# Reshaping a minibinder against a PilZ domain

Our target was a PilZ domain-containing protein from Nitrospira. Its site combined a patch of beta strands with an adjoining loop.

Target sequence: MNRYPVEDHTGYHMIHALQARSTDRFPVTYPVVFGGAPFVGEGILTDLSASGCAIACDRTVLSGSYVRLHVLMPDQAPSLAIELGKIRWVKGCMFGVEFIRLPIRAHQQLDQVIWTRFLRSLDRPAFT

Starting binder, a helical protein of 64 residues: QSVKEIAKEMEKKFKNGNLSAKEAERMIEKVQKEYSKAKDSKGRRFLRKLYLAAAKALFKLEAQ

The two are predicted to dock like this:
Amino acid sequence: MNRYPVEDHTGYHMIHALQARSTDRFPVTYPVVFGGAPFVGEGILTDLSASGCAIACDRTVLSGSYVRLHVLMPDQAPSLAIELGKIRWVKGCMFGVEFIRLPIRAHQQLDQVIWTRFLRSLDRPAFT
Amino acid sequence: QSVKEIAKEMEKKFKNGNLSAKEAERMIEKVQKEYSKAKDSKGRRFLRKLYLAAAKALFKLEAQ
Repeated sequence: MNRYPVEDHTGYHMIHALQARSTDRFPVTYPVVFGGAPFVGEGILTDLSASGCAIACDRTVLSGSYVRLHVLMPDQAPSLAIELGKIRWVKGCMFGVEFIRLPIRAHQQLDQVIWTRFLRSLDRPAFT
Repeated sequence: QSVKEIAKEMEKKFKNGNLSAKEAERMIEKVQKEYSKAKDSKGRRFLRKLYLAAAKALFKLEAQ
């Protein structure tokens, strides 16, 4: 079983910060195309984490299905490509996807986006 | 290459069945680049439609 955490004990506090960041969900509004053979659908990503996302769309989807995603992120290029995800839940016009496989470049891009969002959340003035 | 020229090229290649998966990926990147630069809502909405069309074409080509 593959594990995310870095084994280096000198980075213990960084491991905890990365783990906390990896469980955070950040609200977003990114166009997304999702699909598998033979279907293709489109929707809007409503939140994003290091391990998954939620999508709003009008198309009916089935929990347990596997999909590919292409996420259009206006502040980042290239687009985020998820080679394999699993639909974990469906609720109304929304569904949740767990990311199963990303190419290395997409994984790095996702980590950078999540880290940037986390840092910006710390940079907000608490007293204003 | 203008956004309208990109759209015409994509429509022609898709309609004629001449669009390869590599070409679809390149068009996605071109549209994404223009989308990140666009500041007006009408331009962004048009580019989103182009992105969605290119990504749908890519998924269909890769399913084969």

Every structure and outcome here was computed, and none was measured. Each design made swaps in the binder and was compared with the parent, the best design up to then, which it replaced only if predicted to do better.

## L52->R

We began on binder helix 3, where L52 touched target V33 and E42. Flag on L52->R: possibly no change in predicted affinity. Arginine could in principle pair with E42, but no reliable pose emerged to show that.

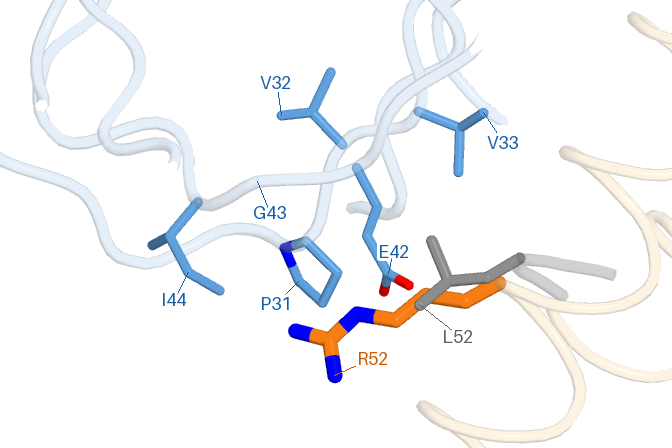
L52->R near target V33 and E42, with the old side chain gray, the new one orange and target residues blue. These views use one predicted model apiece and draw its polar contacts as dashes; the text goes by what most predictions agree on, which may be fewer bonds.

## F59->S

F59, on helix 3, lay across the target strands, touching V33 to G35, V40 and R68 to H70. In this binder, F59->S reduced predicted binding. The complex could not be placed confidently; serine was probably too small and polar to cover that patch.

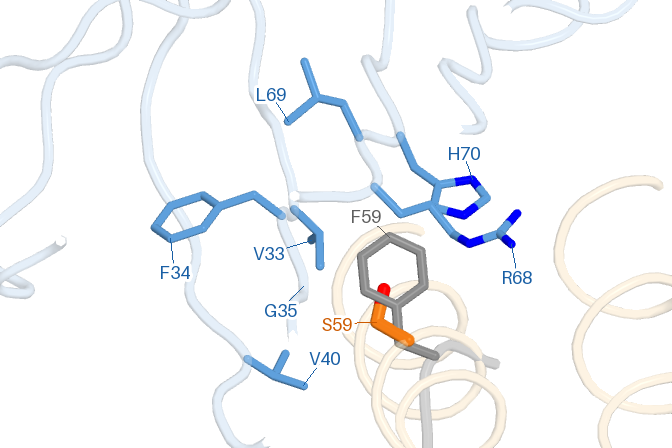
F59->S beside target V33, F34, V40 and H70.

## Q32->N/Y35->Q/R48->M

On helix 2, Q32 hydrogen-bonded to the target loop's backbone and Y35 touched target L72 and P74. R48, on helix 3, met target P31. Together, these swaps in the binding region were predicted to disfavor binding. The pose was uncertain, and no single swap could be blamed.

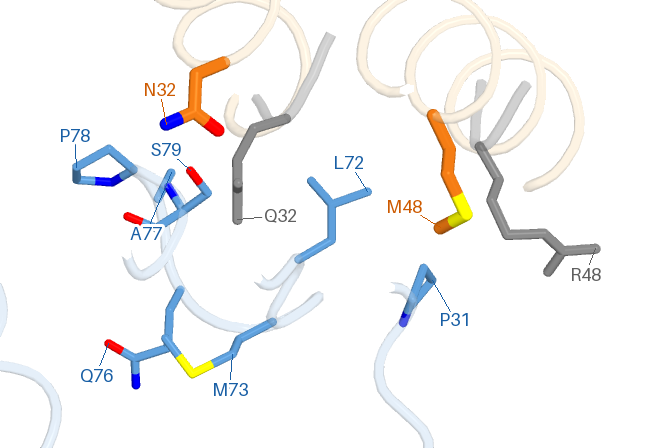
Q32->N/R48->M with target P31, L72, M73 and S79.

## E62->V

E62, late in helix 3, formed a salt bridge with target R68. The E62->V variant was expected to bind less avidly than the parent. No dependable pose resulted. Perhaps valine, short and poorly suited to helices, gave up the charge pair and offered nothing in return.

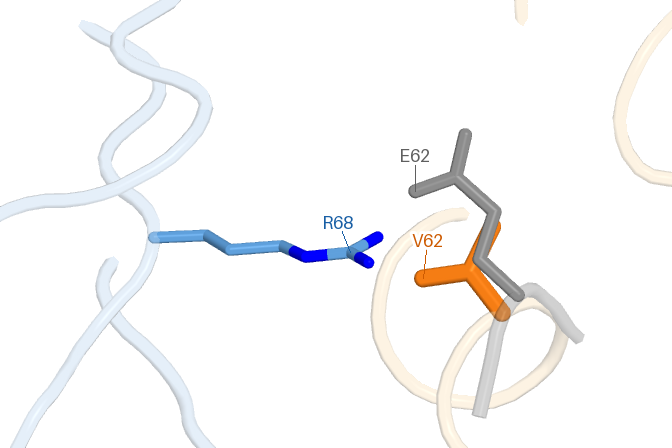
E62->V opposite target R68.

## Y35->K/S36->F/F59->D

Y35 rested on target L72 and P74, neighboring S36 grazed P74, and F59 covered the strands. Flag on these swaps: a predicted loss of affinity. The binding geometry was unresolved. Putting charges in place of two aromatic rings plausibly cost nonpolar packing, though the effects were not separated.

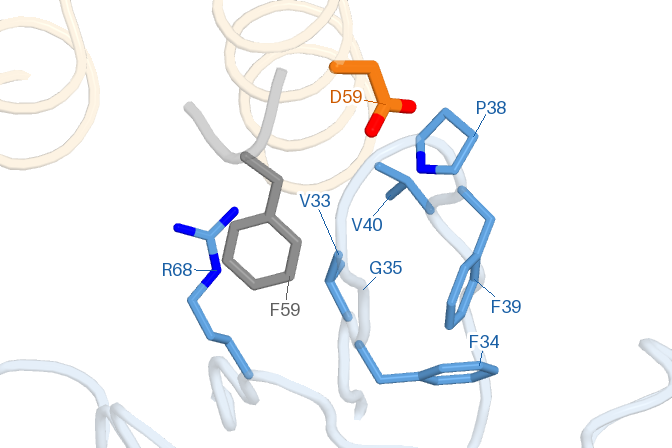
F59->D, overlaid on the parent's pose, near target V33, F34, V40 and R68.

## Y51->V/A55->I

On helix 3, Y51 touched target H70 and L72 and hydrogen-bonded to the backbone of H70 and V71, while A55 met target V33. In this binder, Y51->V/A55->I weakened modelled binding. Without a trustworthy pose, we could only suspect a gap at 51, crowding at 55, or both.

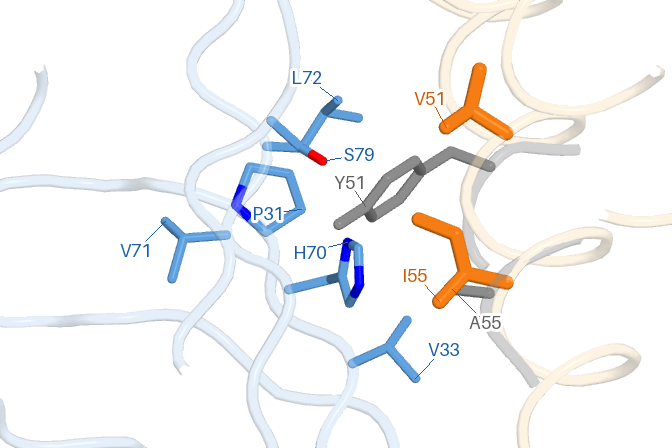
Y51->V/A55->I with target V33, H70, V71 and L72.

## Y51->L

Here Y51 alone changed, at its seat against target H70 to L72. Leucine in this part of the binding region was predicted to disfavor binding. Its placement was unclear, but leucine probably could not reproduce the reach and flat face of a ring.

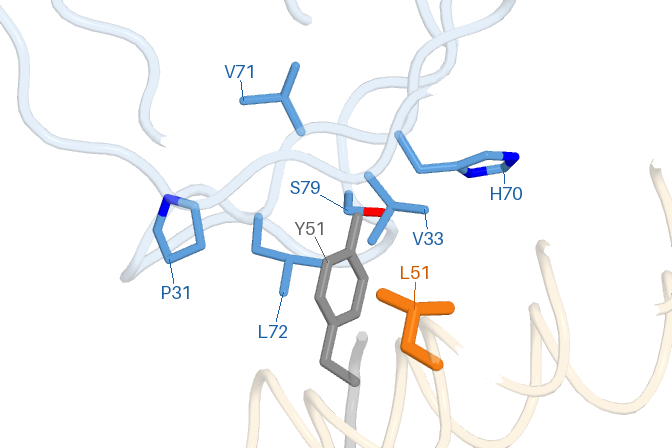
Y51->L beside target H70, V71 and L72.

## Q32->S

Q32 touched target L72 and A77 to S79, hydrogen-bonding to the backbone of M73, Q76 and S79. The Q32->S variant was expected to bind more avidly than the parent, and it took over that role.

Serine kept just the P78 and S79 contacts, including the S79 backbone bond. Elsewhere, binder E29 gained a salt bridge with target R105, while binder K33 and R48 reached target A77 and L72, respectively. A smaller side chain may have let the helix settle better against the loop.

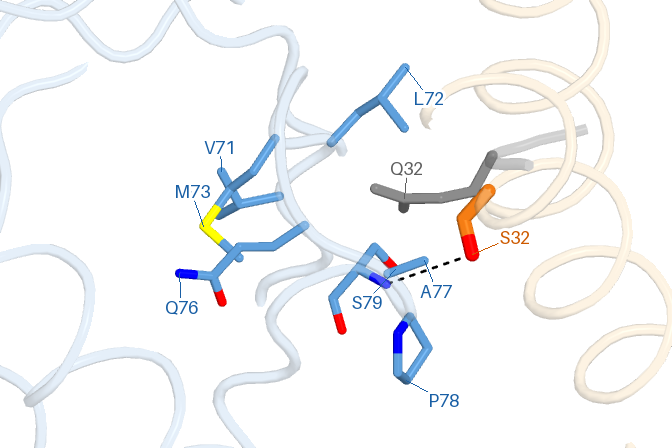
Q32->S with target M73, Q76, P78 and S79.

## I28->Y/A55->W

I28, on helix 2, touched target H70, and A55 faced target V33. In this binder, I28->Y/A55->W sharply reduced predicted binding. No convincing arrangement was found. Two bulky rings probably exceeded the available room, although either could have been responsible.

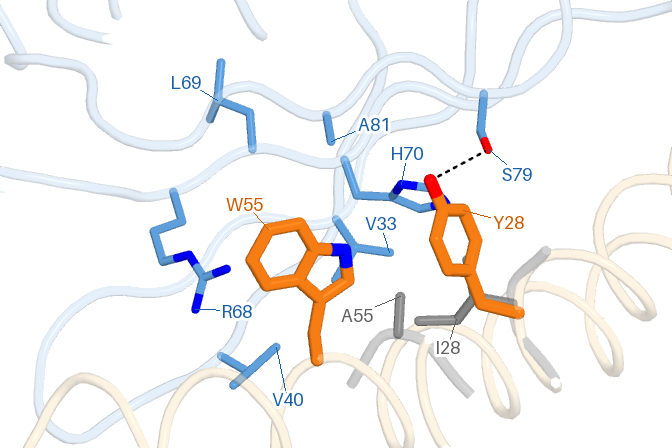
I28->Y/A55->W near target V33, V40 and H70.

## Y51->F

In the current parent, Y51 lay against target H70, L72 and S79, hydrogen-bonding to S79 and the backbone of H70 and V71. Flag on Y51->F: a large predicted gain in affinity. This design became the parent.

Phenylalanine contacted all of those residues without the hydrogen bonds. Binder L52 shifted from target V33 to E42 and binder K60 reached target V40, while the E29 salt bridge and R48's contact with target L72 disappeared. The site seemed to want the ring, with the hydroxyl perhaps costing more to bury than its bonds repaid.

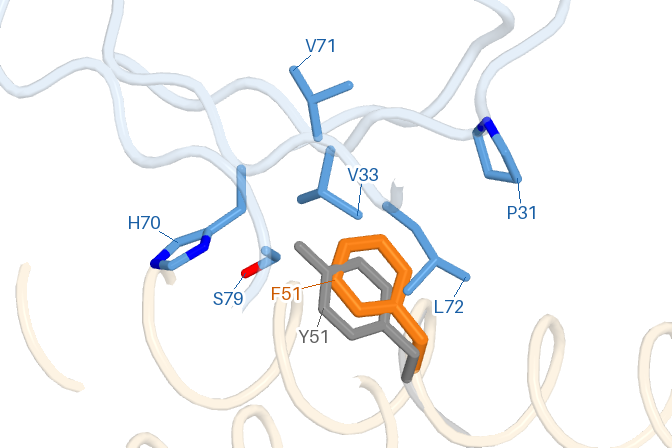
Y51->F among target H70, V71, L72 and S79.

## R44->K/F46->K/F59->L

On helix 3, R44 hydrogen-bonded to the backbone of target P74, F46 had no consistent target contact, and F59 spanned the strands. Together, these swaps had a roughly neutral influence on predicted binding, so the parent stayed. K44 only grazed P74, K46 remained off the interface, and L59 lost target G35 and L69. The contacts did not explain why those losses were tolerated.

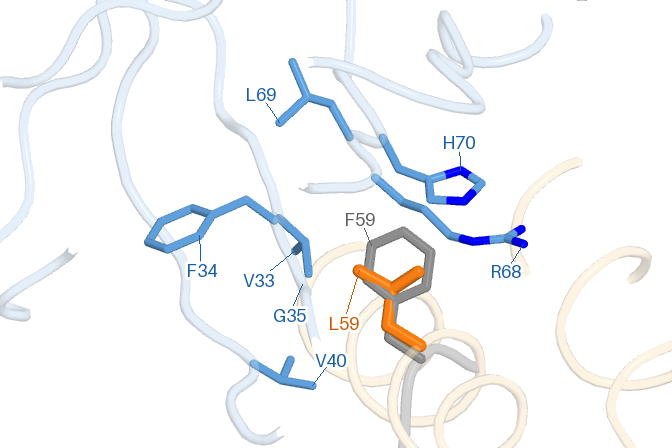
F59->L with target V33, G35, V40 and L69.

## Y35->L/S36->I

Y35 lay along target L72 to P74, and S36 skimmed target P74 to A77. The Y35->L/S36->I variant was expected to bind far less avidly than the parent. Its pose was unreliable. Losing the ring against the loop was a plausible cause, but isoleucine might also have crowded it.

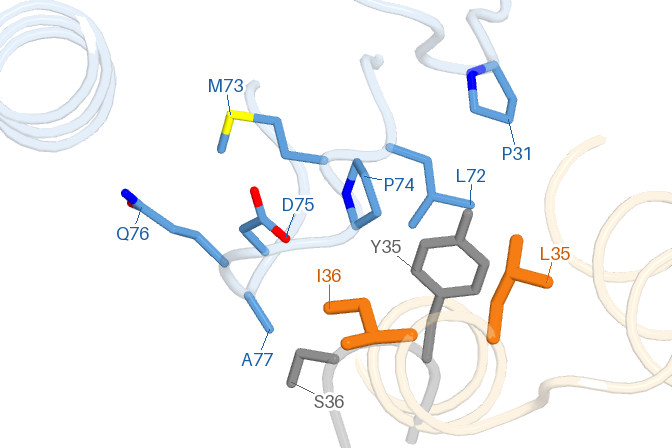
Y35->L/S36->I along target L72 to A77.

## R48->E/F51->Y/A55->S

R48 touched target P31, F51 sat against target H70 to L72 and S79, and A55 met target V33. Flag on this trio: a predicted drop in affinity.

Yet contacts grew. E48 added target L72, Y51 hydrogen-bonded to target S79, S55 did so to target H70, and binder L52 regained target V33. Burying polar groups may have outweighed these additions, consistent with the earlier comparison of tyrosine and phenylalanine.

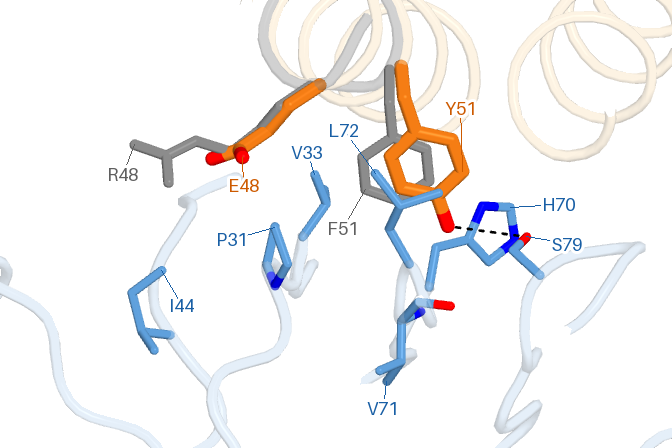
R48->E/F51->Y with target P31, H70, L72 and S79.

## F59->L

This time F59, stretched over the target strands, became leucine with no accompanying swaps. In this binder, F59->L lowered computed binding. Leucine held target V33, F34, V40, R68 and H70 but missed G35 and L69. Thinner coverage probably mattered, and the lysines at 44 and 46 may have offset that cost earlier.

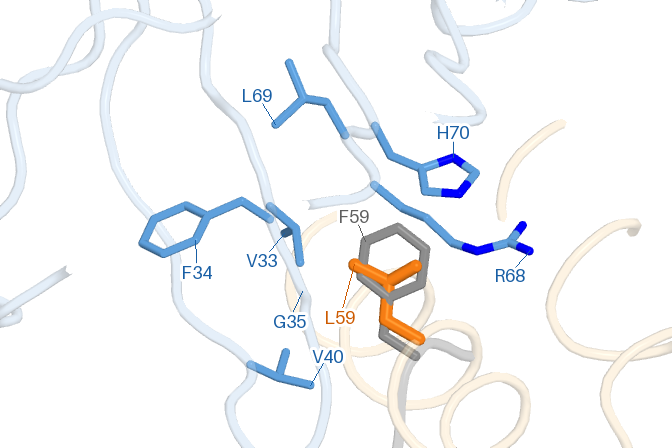
F59->L against target F34, G35, L69 and H70.

## E29->P

E29, on helix 2, now only brushed target P78 and R105. Proline at this edge of the binding region was predicted to disfavor binding. It kept just the faint P78 contact. Lacking a backbone amide hydrogen, it may have disturbed the helix, and it could offer R105 no charge partner.

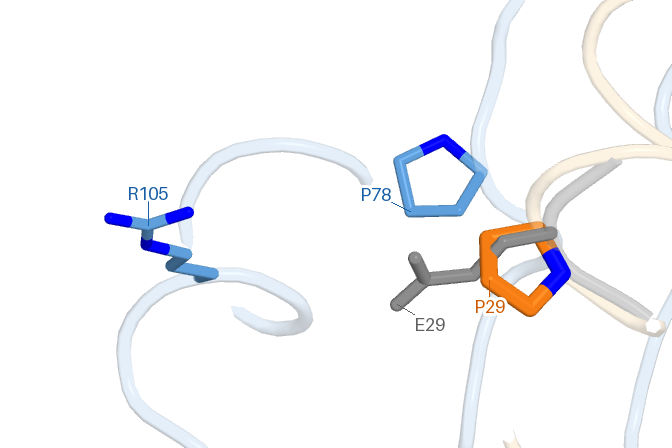
E29->P near target P78 and R105.

## K33->A/S36->V/L52->I

On helix 2, K33 grazed target A77 and S36 skimmed the loop, while L52 touched target E42 from helix 3. This variant was expected to bind more avidly than the parent, and all three swaps were carried forward.

V36 settled against target D75, Q76 and A77, and I52 met both target V33 and E42. A33 stayed marginal, and binder K56 lost a contact with V33. Fuller nonpolar packing probably helped, though no swap was tested alone.

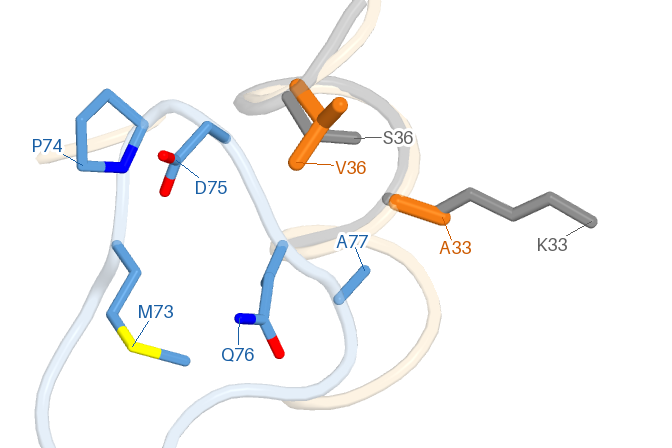
K33->A/S36->V beside target D75, Q76 and A77.

## K60->R/E62->L

Near the end of helix 3, K60 touched target V40 and E62 paired with target R68. Flag on K60->R/E62->L: a predicted affinity gain, giving us a new parent.

R60 kept the V40 contact, and L62 leaned against R68. Leucine, longer and more helix-friendly than the valine tried earlier, may have replaced the salt bridge with useful packing. The arginine could equally have contributed.

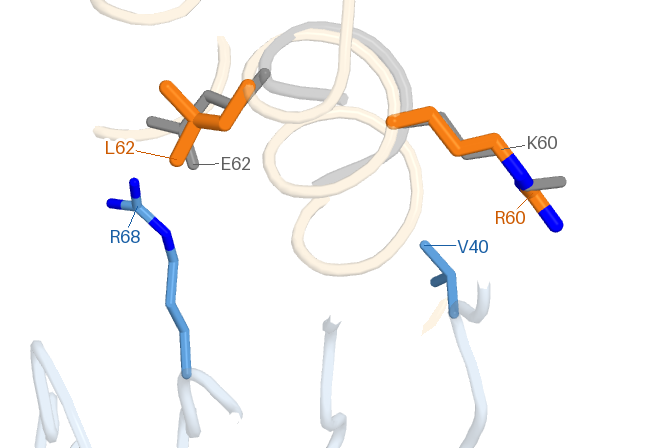
K60->R/E62->L with target V40 and R68.

## M10->H/I28->M/A63->F

M10 on helix 1 and A63 on helix 3 had no persistent target contacts, while I28 touched target H70. In this binder, the three swaps reduced predicted binding.

H10 stayed away, M28 kept H70, and F63 reached target G35, G36 and R68. However, binder S32 lost its packing and hydrogen bond with target S79, and F51 lost target V71. New contacts at the edge may have come at the center's expense.

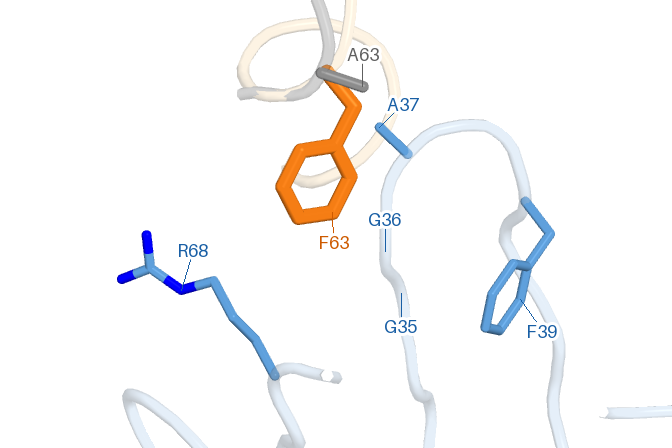
A63->F near target G35, G36 and R68.

## S32->M/L58->T

S32 touched target P78 and bonded to the S79 backbone, while L58, on helix 3, brushed target H70. These swaps within the binding region were predicted to disfavor binding.

M32 touched target L72, A77 and S79 without that bond, and T58 made no lasting contact. Binder E25 and A55 picked up target H70, but Y35 lost target M73. Methionine's bulk may have unsettled the fit at the loop, although threonine could also have weakened its helix.

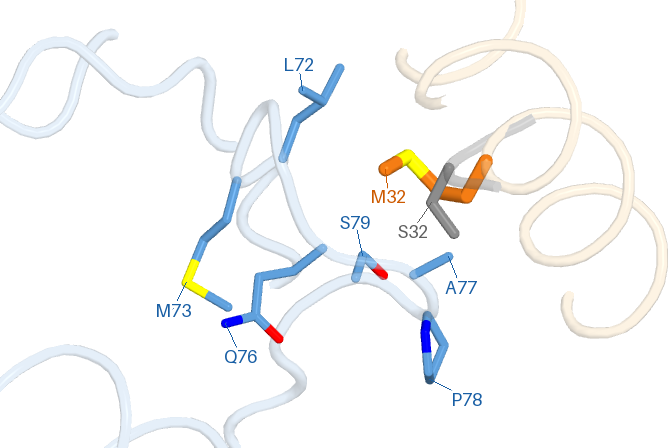
S32->M with target L72, A77, P78 and S79.

## What this target wanted

The best design overall emerged from K60->R/E62->L and carried Q32->S/K33->A/S36->V/Y51->F/L52->I/K60->R/E62->L. It was predicted to bind far better than the start, with a confidently modelled interface.

Final sequence: QSVKEIAKEMEKKFKNGNLSAKEAERMIEKVSAEYVKAKDSKGRRFLRKLFIAAAKALFRLLAQ

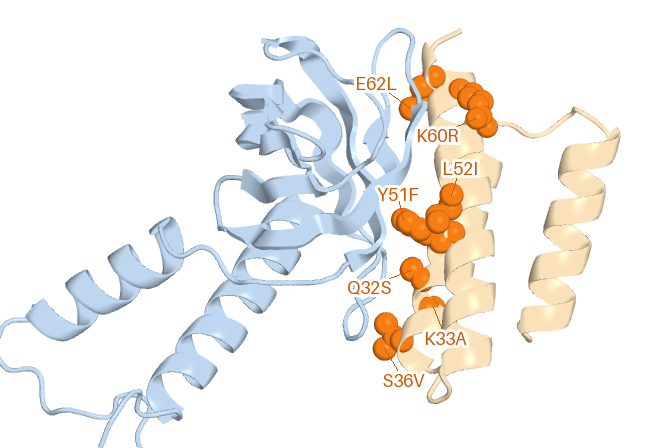
The final complex, target pale blue and binder pale orange, with side chains that differ from the start as orange spheres.

On the strands, the predictions favored two phenylalanines from the binder: F51 against target H70 to L72, and F59 across the patch around target V33 and V40. Between them sat nonpolar I52 and small A55. Along the target loop, they favored small, polar S32 bonded to the S79 backbone, with aromatic Y35 and compact V36 nearby.

Around the rim, binder E29 and K56 formed salt bridges with target R105 and E42, binder R44 bonded to the backbone of target P74, and binder R60 and L62 rested on target V40 and R68. The swaps at 33, 36, 52, 60 and 62 were supported only in groups.

The predictions argued against losing the ring at 51 or 59, a hydroxyl on the ring at 51, proline at 29 and valine at 62. Less directly, they discouraged replacing Y35 or adding bulk at 28, 32 and 55. Overall, they favored a close, largely nonpolar fit over simply adding hydrogen bonds or contacts.